The target is the hydrogenase maturation nickel metallochaperone HypA, from an unclassified Candidatus Omnitrophota bacterium.

Target sequence: MHETHLIKNILKYLEEEEKVSSRKIRKVYIALSEFGGISREHFLEHYRQESRGSRWNNLDIEFKKRIFGPELEITRIDFNPLN

Starting nanobody binder, numbered sequentially along the chain: QVQLQESGGGLVQAGGSLRLSCAASGNTSSIYRTGWYRQAPGKERELVASIYSDGDTNYADSVKGRFTISRDNAKNTVYLQMNSLKPEDTAVYYCAAATVPPGFYVIFGARYFDYWGQGTQVTVSS

Folding the sequences together gives this model.
């Protein structure tokens, strides 16, 4: 499904961000377009399936809806504190 | 297509203020986010502030409390009010806009922008 491919690409992006930063991601912020084809509920359903068995399954994800914008945007990534 | 024109840069003493303007023309209704970037010599370009079409704003930590981004929709213009300027704010400041193309569109990362202005120099002397 379209969401499955999307989730796999998101997870790959997050892993690369950890490699580049040498830091662990604590929280991700996602904006979803109000009129886009991706709902919070559908996203989380597929996300949990694709992330099952990995540390990403428990990632804190915060959603915001926007009236106008891309169907999905990763707007912010918070990393664990260094110490 | 979107065209962006910056204005308002110049030379200012530390502690002073400047207001940058970014006037947008063309297909401005497709813009969902406008931002200001800056680039000092020998450094990577960094996002300073951005504003979404719904009014949400974001700021770099180095400018929080000193800079304010705002928009005048009637003029299709985004402003950056820069107060309490420091020599380290010296840079070329670029306006940038992100647009929503037709069809399904997904963006990874908060730094994606389609259109860029030519830049305006801000020099803060000590």
């Amino acid at each position: 499904m379209h969401e499955t491919h999307l989730i796999k690409n998101i997870l790959k992006y997050l892993e690369e961000e950890e490699k580049v930063s040498s830091r662990k991601i604590r929280k991700v912020y996602i904006a979803l377009s109000e009129f886009g084809g991706i709902s919070r509920e559908h996203f989380l359903e597929h996300y949990r399936q694709e992330s099952r068995g990995s540390r990403w399954n428990n990632l804190d994800i915060e959603f915001k809806k926007r009236i106008f914008g891309p169907e999905l945007e990763i707007t912010r990534i918070d990393f664990n504190p260094l110490n | 297509q979107v065209q962006l024109q910056e204005s308002g840069g110049g030379l200012v003493q530390a502690g002073g203020s400047l207001r940058l303007s970014c006037a947008a023309s063309g297909n401005t209704s497709s813009i969902y986010r406008t931002g200001w970037y800056r680039q000092a010599p020998g450094k990577e370009r960094e996002l300073v502030a951005s504003i979404y079409s719904d009014g949400d704003t974001n700021y770099a930590d180095s400018v929080k409390g000193r800079f304010t981004i705002s928009r005048d929709n009637a003029k299709n213009t985004v402003y950056l009010q820069m107060n309490s300027l420091k020599p380290e704010d010296t840079a070329v400041y670029y306006c940038a806009a992100a647009t929503v193309p037709p069809g399904f569109y997904v963006i990874f990362g908060a730094r994606y922008f389609d259109y860029w202005g030519q830049g305006t120099q801000v020099t803060v002397s000590s």

Every complex described here was modeled, so structures and binding outcomes alike are predictions rather than measurements.

The first design combined two binder mutations, Y32->R in CDR1 and F108->I in CDR3. Y32 lay against the target's F68, G69, P70 and E73, while F108 rested on its helix at L6, N9, I10 and Y13. The result was a poorer predicted binder, with no reliable placement on the target. Removing two broad aromatic surfaces at once may have cost too much packing. The starting nanobody remained the baseline.

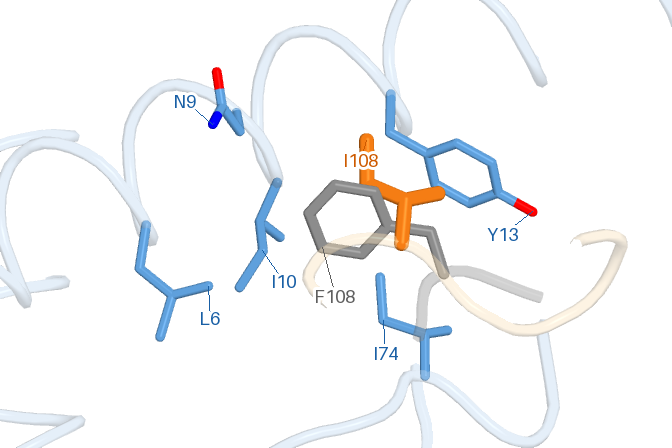
F108->I near target L6, N9, I10 and Y13, with the old side chain gray, the new one orange and the target's residues blue. Only one of the repeated predictions is pictured each time, with dashes for its possible hydrogen bonds; only those that persist from model to model count as bonds in the text.

Next came Y52->L in CDR2 and V100->G in CDR3. Y52 touched target R66 and E73, hydrogen bonding to the latter, and V100 met target F68 and G69. This design was expected to be a weaker binder, and its position was uncertain. Leucine cannot make that hydrogen bond and glycine has no side chain to pack, so either could have been responsible.

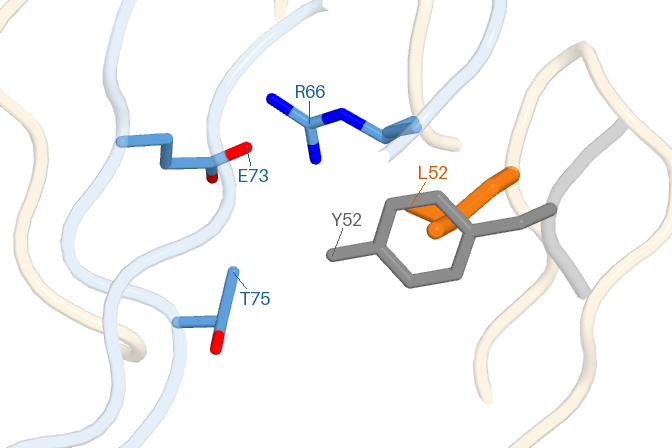
Y52->L beside target R66, E73 and T75.

The third design carried S53->K, G103->T and I107->L. Binder S53 grazed target F68, and G103 had no lasting contact. I107 sat against target P70 and E73, its backbone hydrogen bonded to L72 and I74. The trio made a poorer predicted binder. Without a dependable model of the complex, the loss could not be traced to any one mutation.

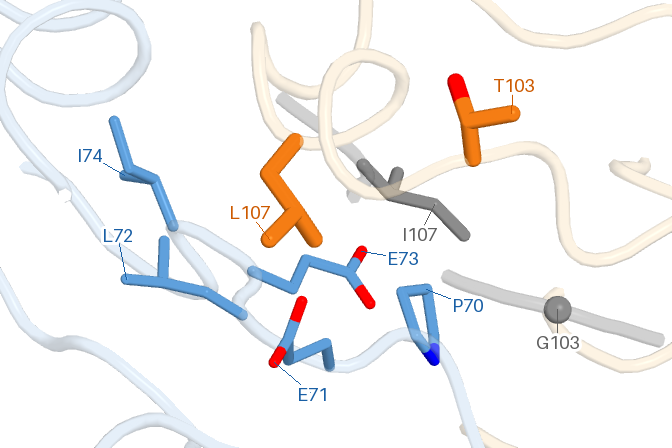
I107->L and G103->T, with target residues P70 through I74.

S53->Y was then paired with F104->K, replacing the CDR2 serine at the edge of target F68 and a CDR3 phenylalanine that leaned on target E71. This was a better predicted binder and became the baseline. Y53 covered target I67 and F68, plausibly giving those hydrophobic side chains a partner that serine was too small to be. K104 only brushed P70 and E71. CDR3 also shifted: Y105 reached target L6, V106 gained packing on E73 and a backbone hydrogen bond to L72, and F108 left N9 and I10. Neither mutation could be credited alone.

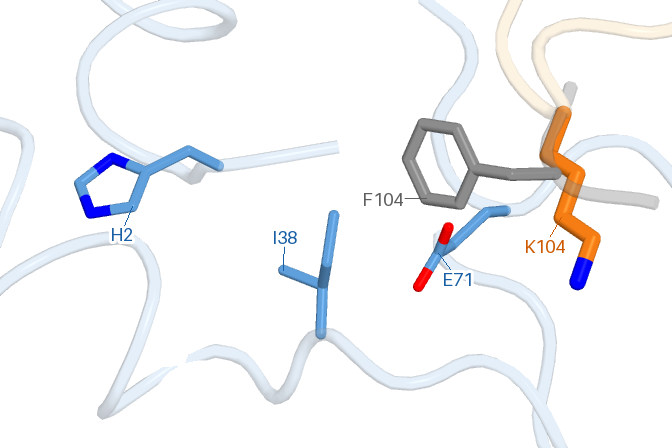
F104->K near target H2, I38 and E71.

On this baseline came D56->L and Y105->L. In CDR2, D56 formed salt bridges with target K64 and R66, and in CDR3, Y105 nestled against target L6 and L72. The design was expected to be a much weaker binder, and no convincing complex emerged. Two lysine and arginine charges had lost an acidic partner, and a hydrophobic patch had lost a ring, either of which might explain it.

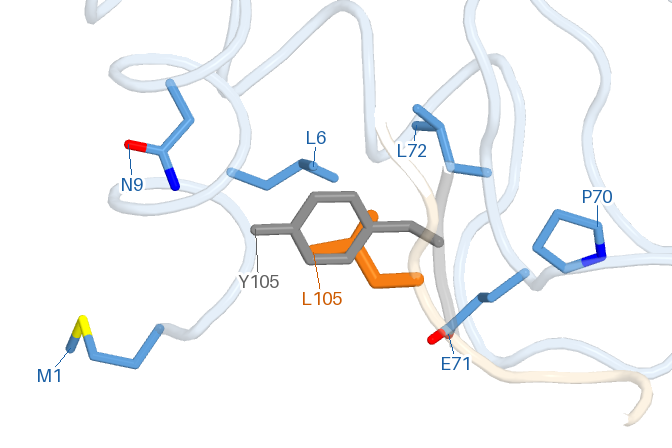
Y105->L among target L6, N9, E71 and L72.

The next pair was Y32->W and G109->H. Y32 covered the target's F68 to P70 loop and now also hydrogen bonded to E73, while G109 bonded through its backbone to target I74. A poorer predicted binder resulted, with no settled pose. Both replacements were bulkier, so crowding was a possible cause.

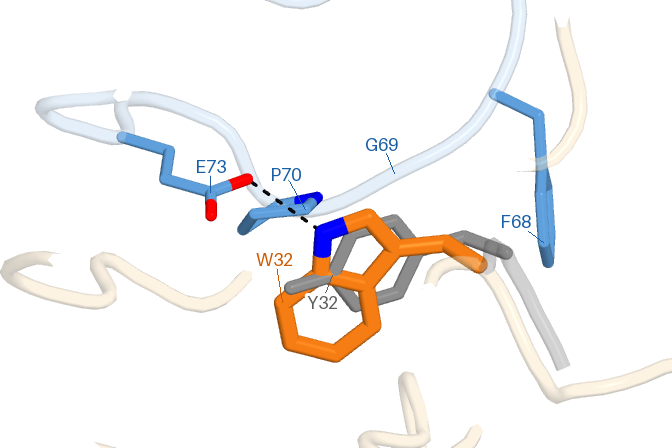
Y32->W against target F68, G69, P70 and E73.

Y32->N changed that same tyrosine, this time with I107->T. In this baseline, I107 touched target Y13 and made a backbone hydrogen bond to I74. The outcome was a far poorer predicted binder that could not be placed reliably. Smaller, more polar side chains probably offered too little surface to the target's rings.

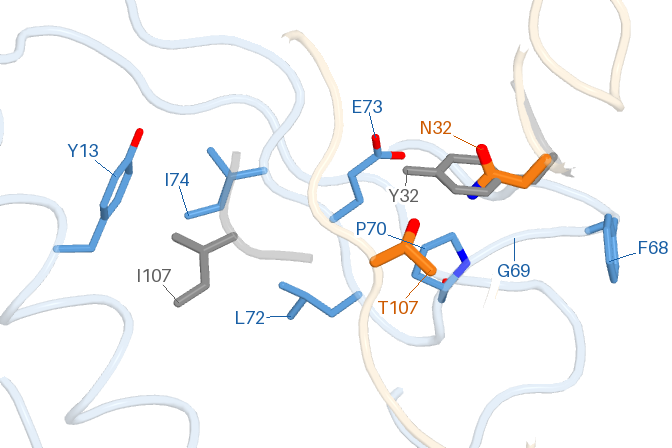
Y32->N and I107->T, laid onto the baseline's pose, near target Y13, F68, P70 and I74.

Another design made two CDR2 mutations, Y52->F and D56->T, at the residues that hydrogen bonded to target E73 and paired with target K64 and R66, respectively. It was expected to be a much weaker binder, and its docking was unresolved. Although sizes changed little, a hydroxyl and a negative charge were gone, suggesting that this charged part of the target needed polar partners as well as a matching shape.

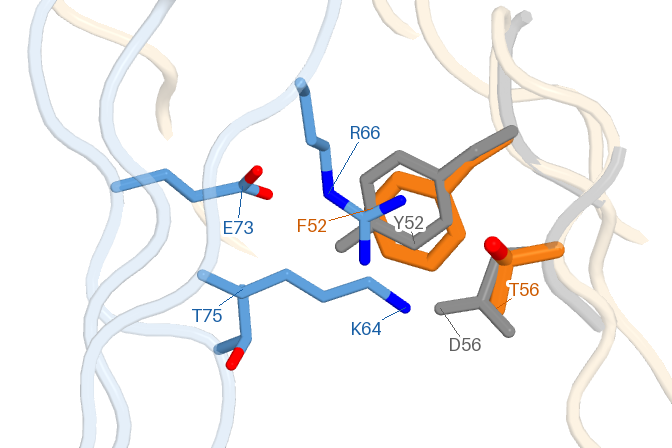
Y52->F and D56->T, laid onto the baseline's pose, with target K64, R66 and E73.

Then came S29->Q, Y32->D and R111->T. Binder S29 skimmed target F68, Y32 lay across the F68 to P70 loop and E73, and R111 in CDR3 formed a salt bridge with target E17. This was a far poorer predicted binder, again lacking a trustworthy pose. Aspartate would have put a negative charge near E73 while giving up the ring. Every replacement of Y32 had now come in a losing design, though always with other mutations.

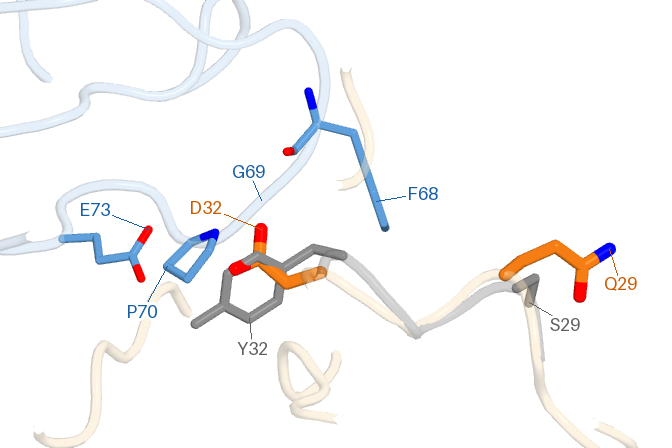
Y32->D and S29->Q, laid onto the baseline's pose, near target F68, G69, P70 and E73.

S29->R and Y53->N altered two binder neighbors of target F68: the serine that just reached it and the tyrosine that covered it along with I67. The design was expected to be a weaker binder. Both new residues made only glancing contact with F68. CDR3 rearranged too, with V106 replacing Y105 against target L6 and losing its backbone bond to L72. The missing cover on I67 and F68 was the likeliest cause.

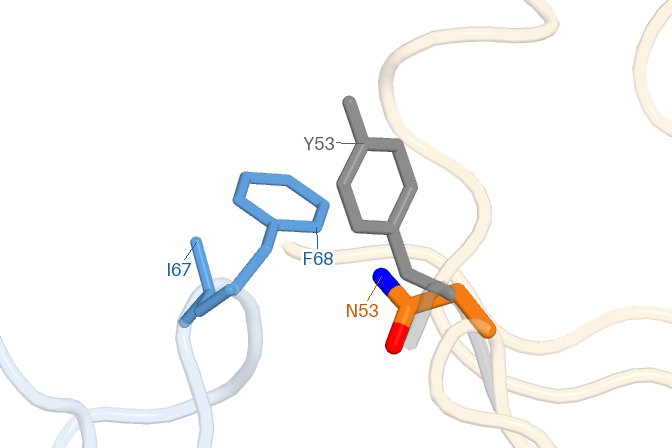
Y53->N beside target I67 and F68.

S30->Y was tested together with Y52->F. S30 in CDR1 scarcely met target F68, whereas Y52 lay on target R66 and hydrogen bonded to E73. The pair gave a much poorer predicted binder with no clear binding position. Both designs containing F52 had fared badly, which pointed to the tyrosine's hydroxyl without isolating it.

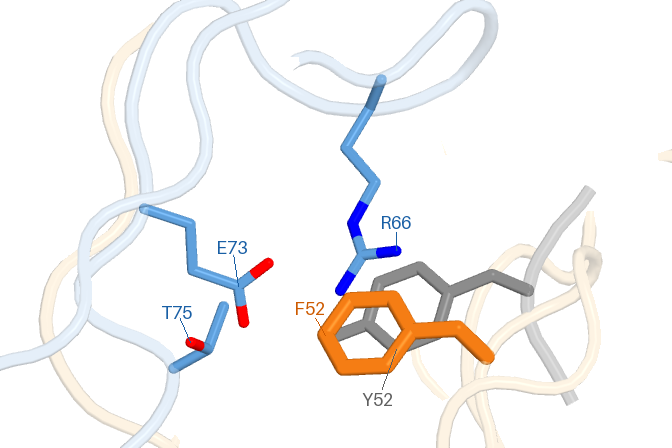
Y52->F next to target R66, E73 and T75.

The following design used S30->M and G109->R, changing the serine on the fringe of target F68 and the glycine whose backbone bonded to target I74. It was a comparable predicted binder, and the baseline stood. M30 stayed peripheral, R109 only skirted target E73, I74 and T75, and binder F108 gained contact with I74, perhaps offsetting the lost bond. Since position 109 could take a large residue, W32 became the likelier culprit in the earlier Y32->W design.

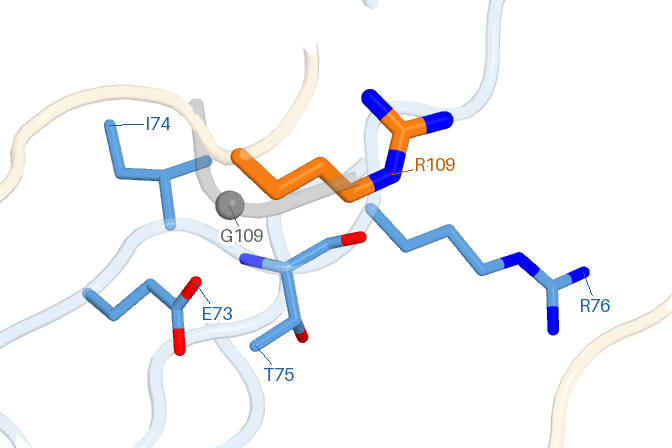
G109->R alongside target E73, I74, T75 and R76.

S30->R and K104->G both replaced lightly engaged binder residues, one near target F68 and the other near target P70 and E71. This design was expected to be a stronger binder, and it became the baseline. R30 still hardly touched F68, but G104 made a backbone hydrogen bond to E71, while binder I107 lost its own to I74. Glycine's flexibility may have let CDR3 settle closer to the target's backbone.

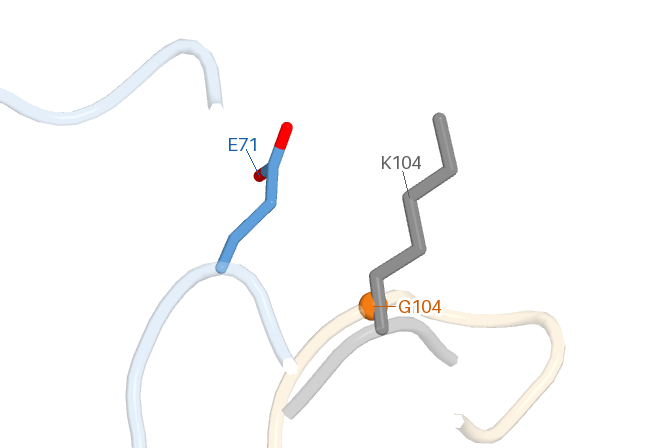
K104->G beside target E71.

Next were R30->S, I107->L and F108->H. R30 grazed target F68, I107 by now lay on target N9 and Y13, and F108 met target Y13, I74 and I77. The result was a far better predicted binder, and all three were carried forward. S30 remained marginal. L107 spread across N9, I10, Y13 and I74 and hydrogen bonded through its backbone to Y13, while H108 kept only Y13. Binder G104 added a backbone bond to target L72, and Y105 gained packing on E71. Leucine seemed to fit well between the target's helix and strand. It had also appeared in the poorer third design, so any benefit presumably depended on the surrounding residues.

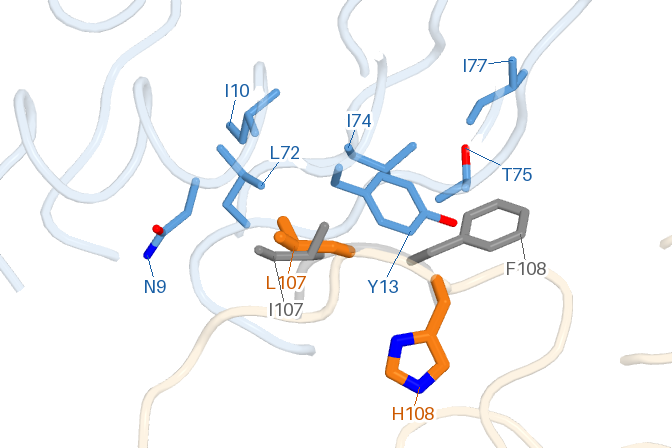
I107->L and F108->H among target N9, I10, Y13, I74 and I77.

I31->L, Y105->F and H108->R followed. Binder I31 brushed target F68, Y105 sat against target L6, I38 and E71, and H108 leaned on target Y13. This was an about equally good predicted binder, so the baseline was kept. L31 and F105 retained their predecessors' contacts, suggesting that the ring at 105 mattered more than its hydroxyl. R108 held Y13 and added a salt bridge to target E17, with no net gain.

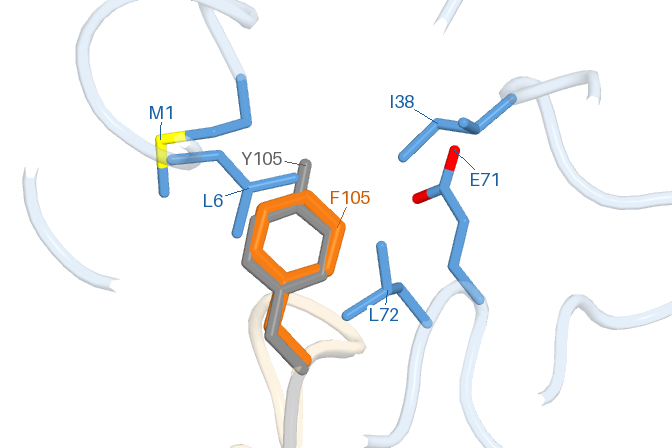
Y105->F near target L6, I38, E71 and L72.

The next design brought S30->G, Y53->V and Y105->K. S30 bordered target F68, Y53 rested on it, and Y105 covered target L6, I38 and E71. It was expected to be a much weaker binder, and the modeling found no firm pose. Two contacting rings were gone and a charge had been set beside hydrophobic residues, both plausible reasons for the drop.

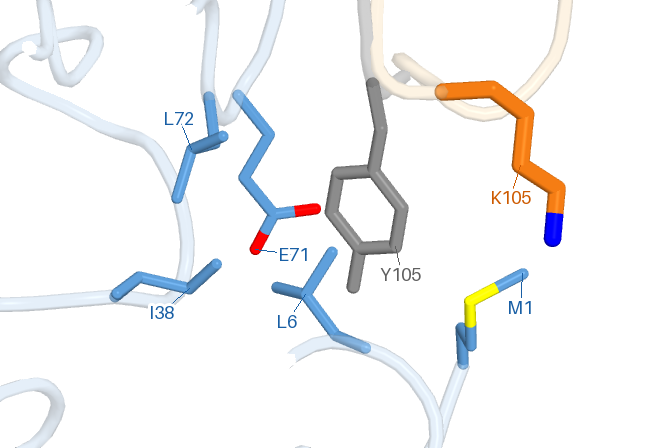
Y105->K, laid onto the baseline's pose, near target L6, I38, E71 and L72.

S30->E was combined with R111->V, replacing the serine at the margin of target F68 and the arginine paired with target E17. The design was a better predicted binder and became the baseline. E30 made only slight contact with F68, and V111 had no steady partner. Binder Y32 also lost its contacts with target E73, and V100 its contact with F68. These changes did not explain the gain, but the E17 salt bridge appeared dispensable.

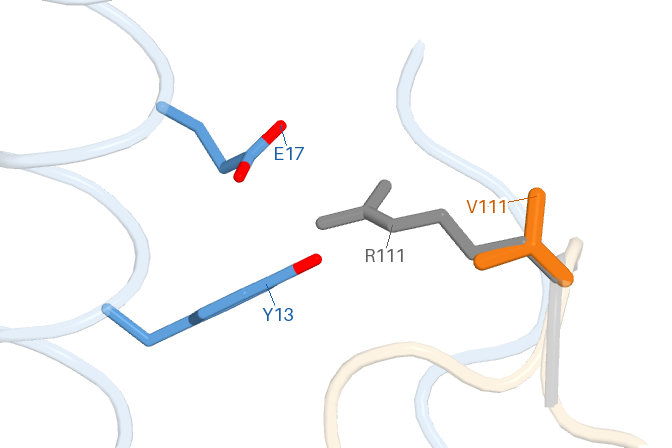
R111->V near target Y13 and E17.

Then came D56->E and G104->H. D56 held target K64 and R66 through salt bridges, and G104 bonded to the backbone of target E71. This design was expected to be a far weaker binder, with no credible pose. Glutamate kept the charge, but its extra length may have misplaced it. Histidine may instead have disturbed the loop, although earlier baselines had accommodated large residues at 104.

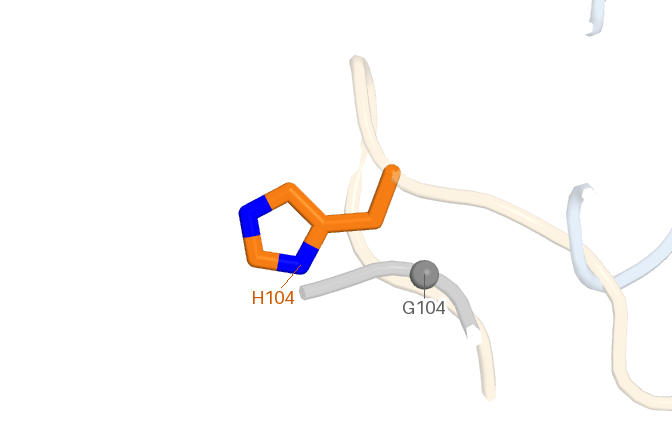
G104->H, laid onto the baseline's pose, with no target residue close enough to be drawn.

The best design overall was therefore the one that introduced E30 and V111. It carried S30->E, S53->Y, F104->G, I107->L, F108->H and R111->V relative to the start, and was a far better predicted binder with a confidently modeled interface.

Its sequence was: QVQLQESGGGLVQAGGSLRLSCAASGNTSEIYRTGWYRQAPGKERELVASIYYDGDTNYADSVKGRFTISRDNAKNTVYLQMNSLKPEDTAVYYCAAATVPPGGYVLHGAVYFDYWGQGTQVTVSS

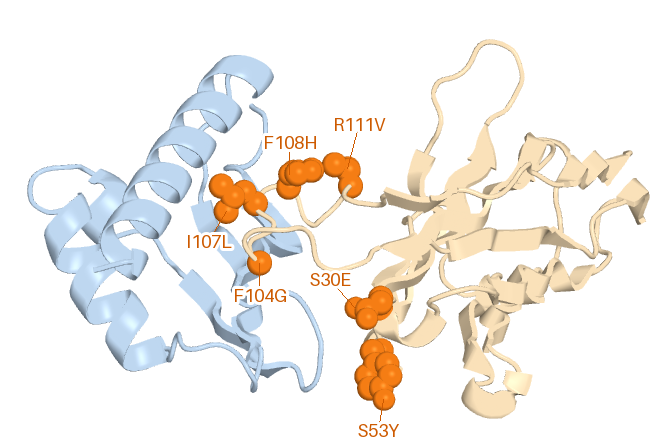
The whole final complex, with the target pale blue, the binder pale orange and the side chains that differ from the start as orange spheres.

What did this target want? Mutations always came in groups, so each preference is an inference. The predictions favored a CDR3 running along the target's E71 to I74 segment, held by backbone hydrogen bonds from G104, V106 and G109. They favored an aromatic ring at binder position 105 against target L6, and leucine at 107 against I10, Y13 and I74, with histidine or arginine at 108 beside Y13. Over the target's I67 to P70 loop, they favored binder tyrosines at 32 and 53, supported by V100. At the charged patch, they favored binder Y52 with its hydroxyl on target E73, and aspartates at 54 and 56 facing R66 and, for D56, K64.

The predictions argued against replacing binder Y32, Y52 or D56, even with close relatives, and against giving up the rings at 53 and 105. Binder position 30 accepted varied side chains, and a salt bridge to target E17 brought no evident predicted benefit.